# A helical minibinder on a Halieaceae L,D-transpeptidase

The surface that the binder covered on this L,D-transpeptidase from Halieaceae consisted of a short helix and the loops around it. It offered a tryptophan, a phenylalanine and two valines, interspersed with exposed backbone and charged side chains. All structures and binding outcomes here were computed, and none was tested by experiment.

Target sequence: MSLTLLLPLTLSSTASLAAQAPEDVWVAVDTEQLSLVVMQGENPLQVFENIAIGSSGPTLAKRRDDGTTPLGEFTITEIRPSQRFELFLAINYPNLDHTERAFLDERIGVEEYRALRYELDRGQPPPQGTSLGGQLGIHGLGAGDIKVHETVNWTEGCIALTNEQLLELVKWVVVGTKVVVR

Starting binder, 64 residues: VIKLGLPPRERRRLRREIQREMRKAVIPLFRAMIDTPSDEVRERLRQEAYAAIAFFTTLLEMAS

Predicted starting complex, target first:
Amino acid sequence: MSLTLLLPLTLSSTASLAAQAPEDVWVAVDTEQLSLVVMQGENPLQVFENIAIGSSGPTLAKRRDDGTTPLGEFTITEIRPSQRFELFLAINYPNLDHTERAFLDERIGVEEYRALRYELDRGQPPPQGTSLGGQLGIHGLGAGDIKVHETVNWTEGCIALTNEQLLELVKWVVVGTKVVVR
Amino acid sequence: VIKLGLPPRERRRLRREIQREMRKAVIPLFRAMIDTPSDEVRERLRQEAYAAIAFFTTLLEMAS
Repeated sequence: MSLTLLLPLTLSSTASLAAQAPEDVWVAVDTEQLSLVVMQGENPLQVFENIAIGSSGPTLAKRRDDGTTPLGEFTITEIRPSQRFELFLAINYPNLDHTERAFLDERIGVEEYRALRYELDRGQPPPQGTSLGGQLGIHGLGAGDIKVHETVNWTEGCIALTNEQLLELVKWVVVGTKVVVR
Repeated sequence: VIKLGLPPRERRRLRREIQREMRKAVIPLFRAMIDTPSDEVRERLRQEAYAAIAFFTTLLEMAS
């Protein structure tokens, strides 16, 4: 009976040494203020200002190659190095909400709708090549200039941070981290 | 110089058009800066982007 009480303390100590994201961490992107905030529950942990978004601004009705940043709730599906942008944190766009809106708005047909729903219903990354587009996420500047980055929204729909801001962000997030774009 | 003194509706329309033209000029230069392997070309593109920003900023001041 008393022997089981000694083991939990040691496991708790070892778990605290892992460089894992804190529980209940998510990302809030404000497309009007052009800021990105790392949140834990309702508490802001770190604020990144002067982000850039798609040159055509935010939307709930994105199409492939329209230069817009999609509003909504997403999750990070991949964190990978990027030759062009330092790092790339992929999100699961098109999500269910964008897929449903697009089908109801007749921006996609039943074939694309079914392909999107098949992966989304299984909790898998959606197809990236439909009429809604894809390959969206959060990335850095690569060799780009900070002054120019802060002057215009220059992306094709992704959310851009400075390389320094991105290296800070990846300390908080993992695959599965929620990203809310507002 | 008088700053045009446009009615608010026309001032907002003009400022949006200037900002659109700035994006059209600057974004291709910035993307080329990211993609070029040459530090010399990147520096030239940076200076061209800065010049475009300065030009359109002056236009925005006139339309303020």

In the starting model, binder helix 1 ran from target T151 and V152, past W154, to R84 and F85. Binder helix 2 lay along target A143, D145 and the short helix carrying K147 and V148. Each trial made an edit to the best design so far, called the reference.

## The binder's loop and the middle of helix 1

The first trial was G5N, and predicted binding stayed about the same. Neither glycine nor asparagine made a lasting contact with the target from this loop position. Binder M22 lost its contact with target T151 at no evident cost, and the starting design remained the reference.

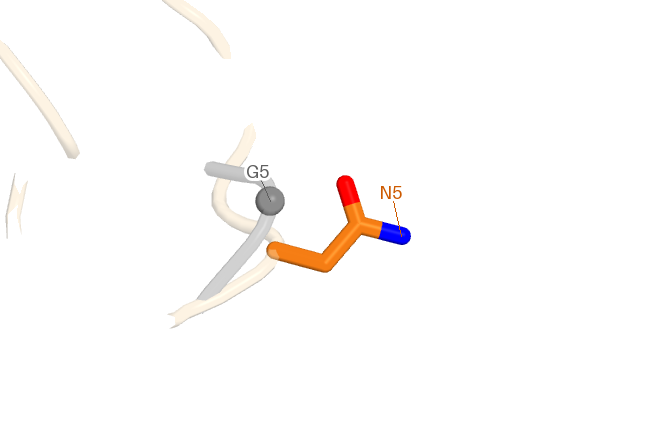
The G5N edit, with the old side chain gray and the new one orange; target residues, blue in close-ups, are too distant to be drawn here. Only one of the repeated predictions is pictured each time, with dashes for its possible hydrogen bonds; only those that persist from model to model count as bonds in the text.

Modelled engagement of the target by the I27L variant waned sharply. Leucine still rested against target W154, as isoleucine had, but other packing disappeared: binder R23 with target V152, binder F30 with target H149, and binder R31 with target E156. Moving the side chain's branch point may have changed how the whole helix seated. Isoleucine was retained.

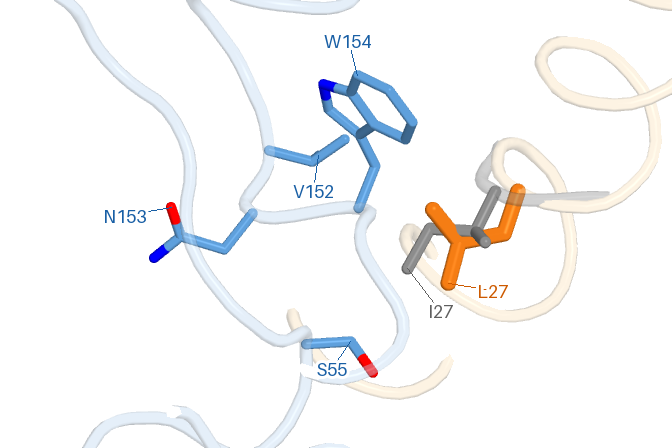
The I27L edit beside target S55, V152, N153 and W154.

With V26L installed, the design was predicted to be a superior binder. Valine had only grazed target V148 and V152, whereas the longer leucine settled against V152, presumably burying more nonpolar surface. On helix 2, binder I53 gained a contact with target K147 while binder Y50 lost one with target V148. This variant became the reference.

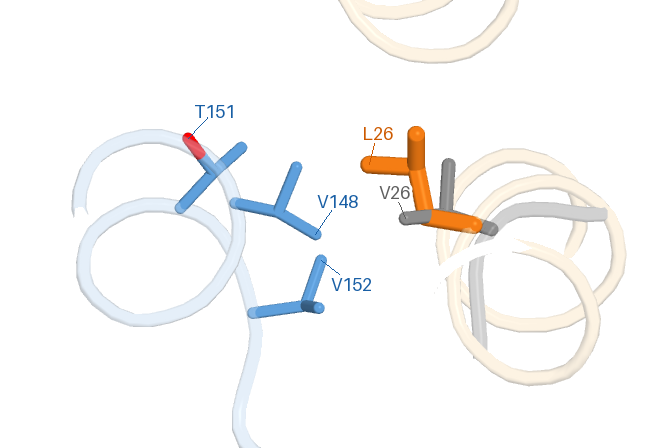
The V26L edit with target V148, T151 and V152.

Introduced into that reference, I27A produced a large loss in predicted binding. The variant could not be placed reliably on the target, so its contacts were unknown. Alanine was probably too short to replace isoleucine against target W154, and together with the leucine result this suggested that both bulk and shape mattered here. The edit was dropped.

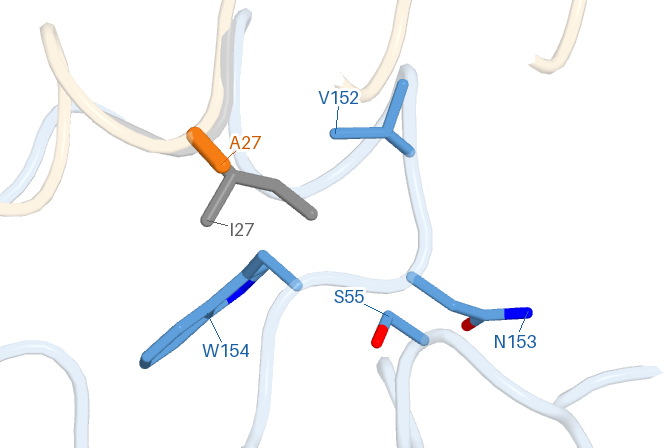
The I27A variant laid onto the earlier design's pose, with target S55, V152, N153 and W154.

For the F30Q variant, computed binding to the target improved. Glutamine kept the phenylalanine's contacts with target G144, D145, V148 and W154, gave up H149, and added a hydrogen bond to the backbone of D145. An amide may have suited this partly polar site because it could satisfy a backbone group that the ring could only cover. Binder M33 also picked up target D145 and binder I34 reached target G144, although binder R31 lost its hydrogen bond to the target's W154 backbone. The reference now carried V26L and F30Q.

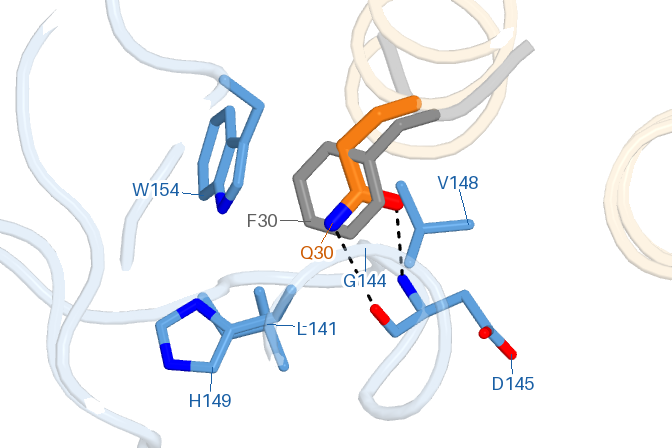
The F30Q edit among target L141, G144, D145, V148, H149 and W154.

## Helix 1 along the target's W154 loop

Predicted engagement by the R31K variant persisted essentially unchanged. Like arginine, lysine lay against target E156 and formed a salt bridge with it. One long, positively charged side chain apparently stood in for the other, and the reference kept its arginine.

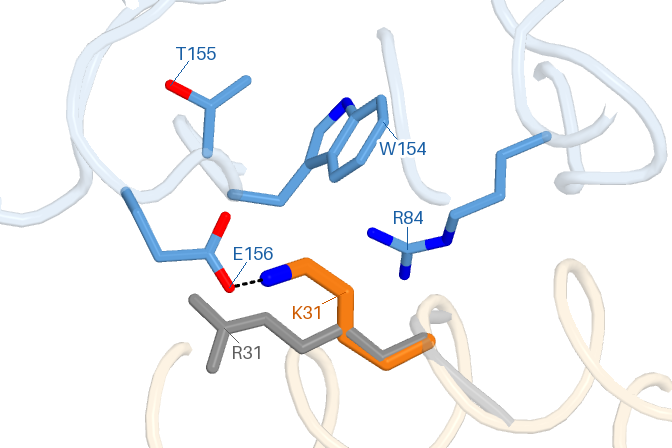
The R31K edit near target R84, W154, T155 and E156.

With R31Y in place, the design was expected to be a roughly equivalent binder. Tyrosine gave up the salt bridge to target E156, leaned instead on target R84 and W154, and hydrogen-bonded to the W154 backbone. The new contacts plausibly offset the lost charge pair. The edit was not carried forward.

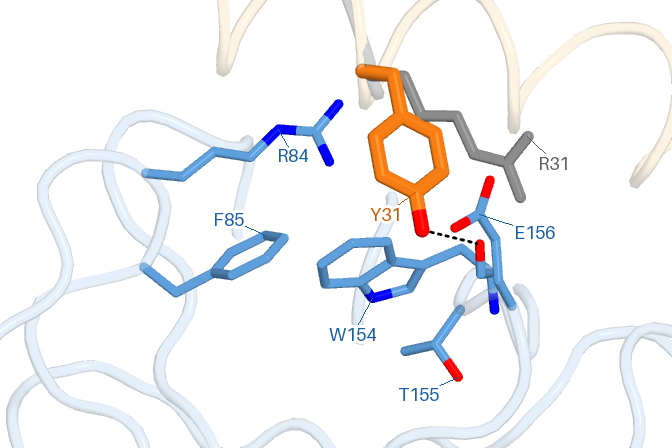
The R31Y edit with target R84, F85, W154, T155 and E156.

In the next trial, R23Q produced no net change in predicted binding. In the reference, this arginine touched target S55 and V152 and hydrogen-bonded to the S55 backbone. Glutamine preserved all of that and added a bond to the backbone of target N153. That bond may have done little more than replace one to water, and R23 stayed.

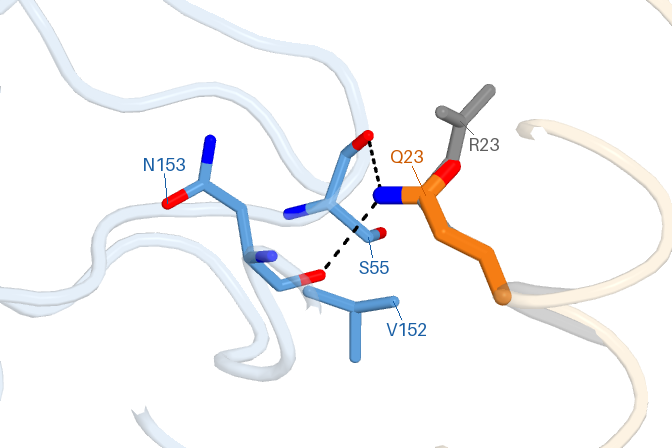
The R23Q edit beside target S55, V152 and N153.

For the Q30S variant, modelled binding deteriorated. Serine only brushed target V148 and W154, losing both the glutamine's packing and its hydrogen bond to the target's D145 backbone. Polarity alone seemed insufficient, since the side chain also had to reach across the site. The reference kept Q30.

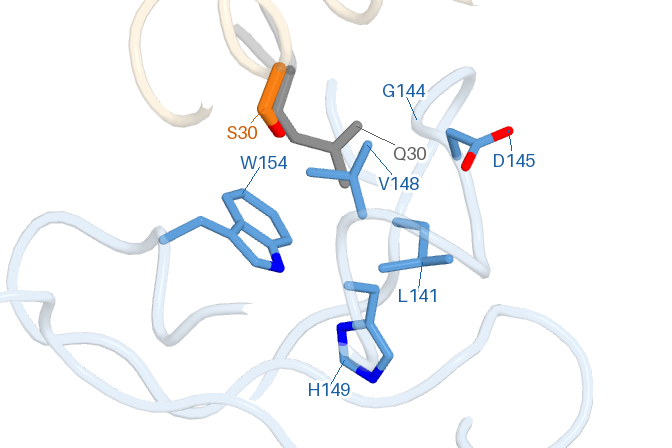
The Q30S edit among target L141, G144, D145, V148, H149 and W154.

## Helix 2 opposite target A143 and D145

Computed engagement of the target by the R46N variant weakened. Arginine had lain against target D145 and formed a salt bridge with it. Asparagine offered just a neutral hydrogen bond to that residue, and further along the helix binder I53 lost touch with target T151. The arginine's charge and length probably both contributed, and it was retained.

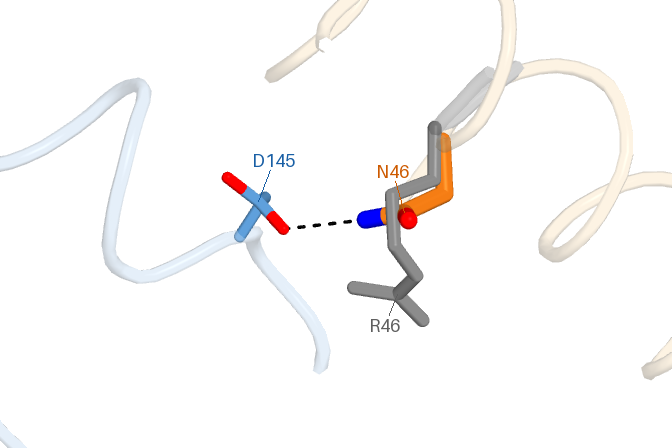
The R46N edit opposite target D145.

With R46D installed, the design was predicted to be a far inferior binder. It adopted a different pose, in which the salt bridge to target D145 was gone and the new aspartate made only glancing contact with target K171. Repulsion from D145 was a likely cause, consistent with the order at this position: positive ahead of neutral, and neutral ahead of negative. The edit was discarded.

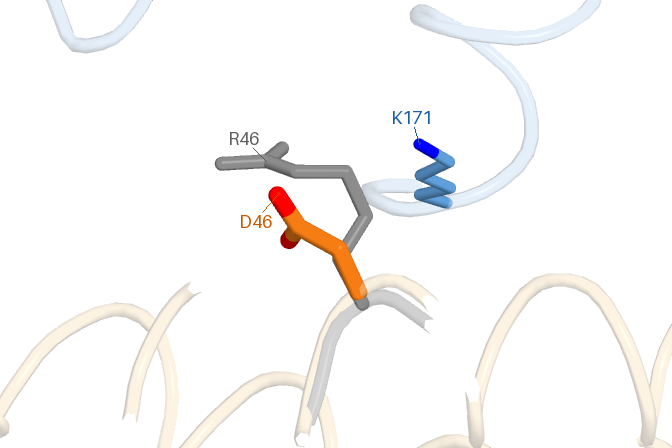
The R46D edit with target K171, the old binder laid onto the new pose.

Introduced into the reference, R42M caused a large drop in predicted binding. Arginine had rested on target A143, whereas methionine met target D145 in a rearranged complex. That modest original contact did not explain so large an effect. The positive charge may have helped orient helix 2 near the acidic D145, although R42 made no salt bridge. The reference kept R42.

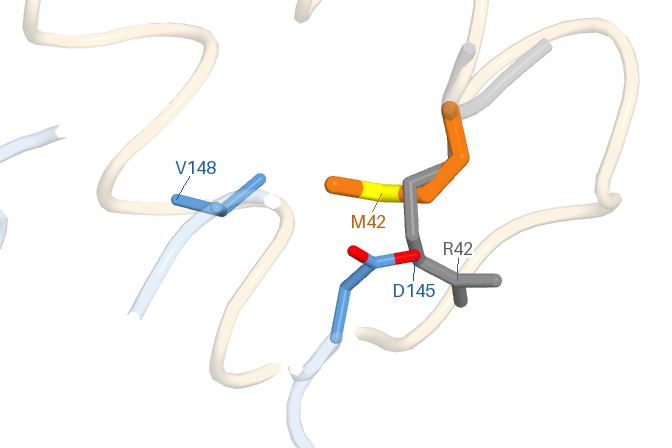
The R42M edit with target D145 and V148, the old binder superimposed on the new pose.

## The two ends of helix 1's contact face

For the I34A variant, binding was predicted to deteriorate. Isoleucine had spanned target R84, F85, G144 and W154, where separate loops came together, while alanine barely reached the surrounding residues. Binder R31 regained its hydrogen bond to the target's W154 backbone, but this apparently could not make up for the lost hydrophobic packing. I34 stayed.

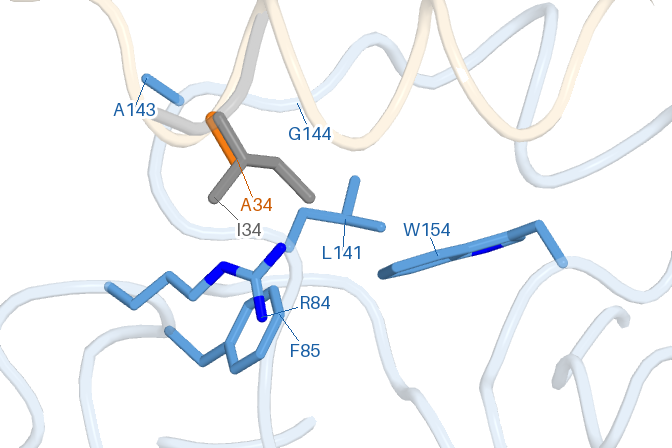
The I34A edit among target R84, F85, L141, A143, G144 and W154.

Modelled engagement by the R23M variant held about level. Methionine lost the hydrogen bond to the backbone of target S55 but lay against S55, V152 and N153. Since arginine, glutamine and methionine fared alike, neither charge nor hydrogen bonding seemed decisive at this position. The reference was unchanged.

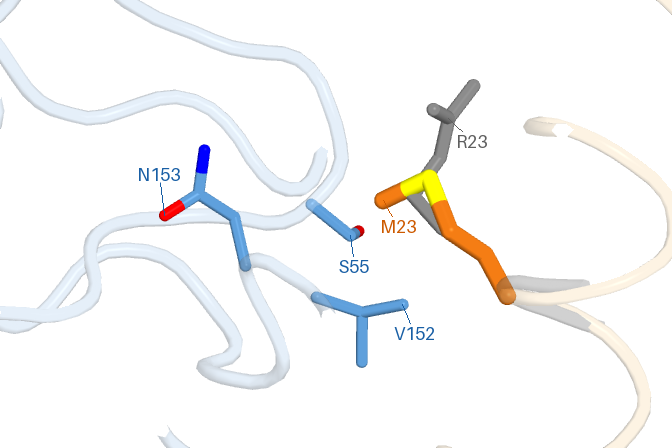
The R23M edit beside target S55, V152 and N153.

With R31H installed, the design came out as a comparable binder in the prediction. Histidine traded the salt bridge with target E156 for contact with target W154 and a hydrogen bond to its backbone. As with tyrosine, the exchange appeared to be an even one, and the edit was not adopted.

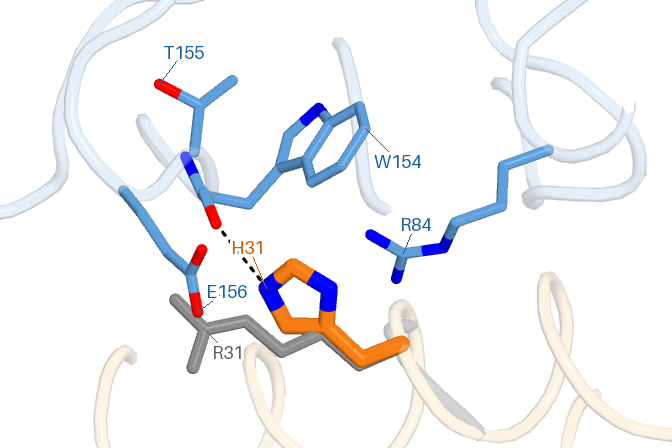
The R31H edit near target R84, W154, T155 and E156.

## The C-terminal stretch of helix 2

The T57N edit brought no appreciable change in computed binding. The position lay a helical turn beyond binder I53, and neither threonine nor asparagine engaged the target consistently, so there was presumably little to gain or lose. The reference kept threonine.

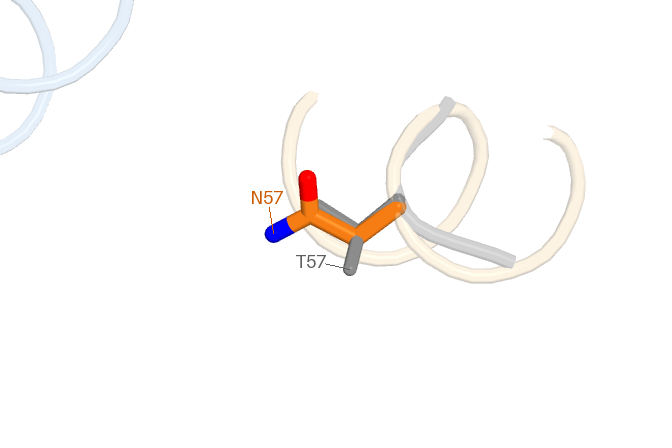
The T57N edit, with no target residue near enough to be drawn.

For the Y50R variant, predicted binding remained much as it was. Tyrosine had hydrogen-bonded to target D145 and rested on D145 and K147. Arginine formed a salt bridge with D145 and kept the K147 contact, while binder R31 recovered its bond to the target's W154 backbone. The added charge may have gained little because binder R46 already paired with D145 and the target's K147 was itself positive. Y50 was retained.

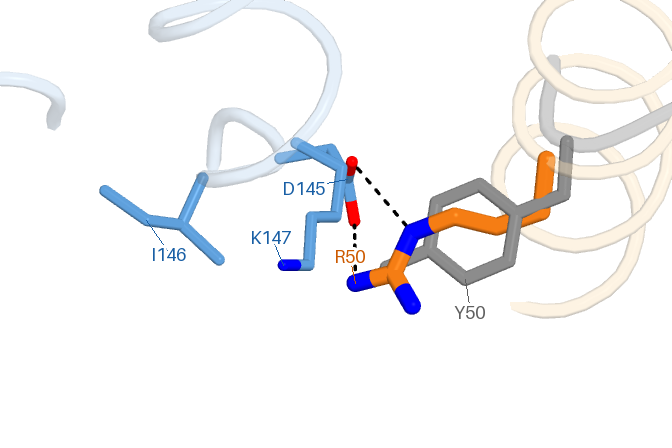
The Y50R edit opposite target D145, I146 and K147.

## Helix 1 between target R84 and E156

Engagement of the target by the R31F variant was predicted to be about the same. Phenylalanine lay against target R84, W154 and E156, with no salt bridge or hydrogen bond. Broader packing thus seemed able to substitute for the arginine's charge pair, in keeping with the other edits at this position. The reference stood.

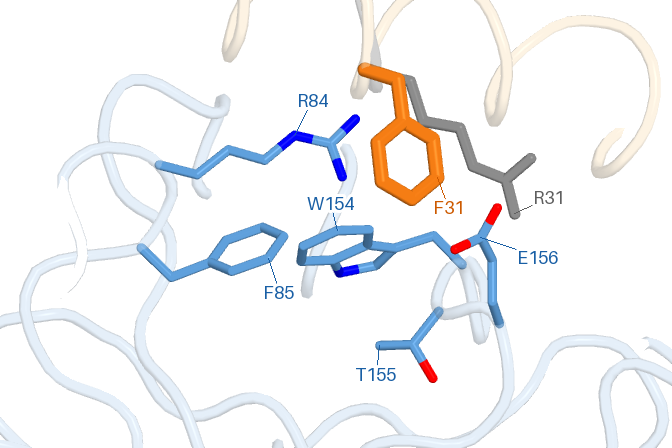
The R31F edit with target R84, F85, W154, T155 and E156.

## The interface as a whole

The best design carried V26L and F30Q. It was predicted to bind far better than the starting design, and its interface was modelled with confidence.

Final binder: VIKLGLPPRERRRLRREIQREMRKALIPLQRAMIDTPSDEVRERLRQEAYAAIAFFTTLLEMAS

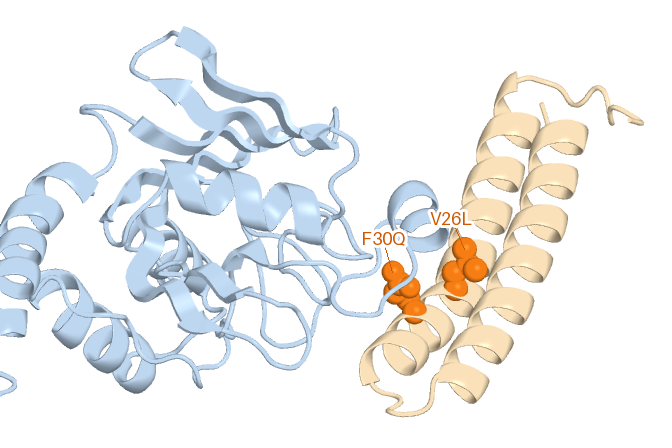
The final complex, with the target pale blue, the binder pale orange and the side chains changed by V26L and F30Q as orange spheres.

On binder helix 1, the predictions favored well-fitted aliphatic side chains around a long polar one. Leucine at 26 reached target T151 and V152, isoleucine at 27 sat on target W154, and isoleucine at 34 filled the space by target F85 and W154. Among them, glutamine at 30 combined packing with a hydrogen bond to the target's D145 backbone. On helix 2, they favored arginine at 46, paired with target D145, and arginine at 42, beside target A143.

Other binder positions allowed more choice: arginine, glutamine or methionine at 23, basic or aromatic residues at 31, and tyrosine or arginine at 50. Positions 5 and 57 lay off the interface and accepted asparagine. Binder M22, M33, D35 and I53 also contacted the target but were never edited, so their preferences remained unknown.

The changes to avoid, by these predictions, were shortening the binder's side chains at 27, 30 or 34, swapping isoleucine for leucine at 27, and removing the positive charge at 42 or 46, with charge reversal at 46 especially costly.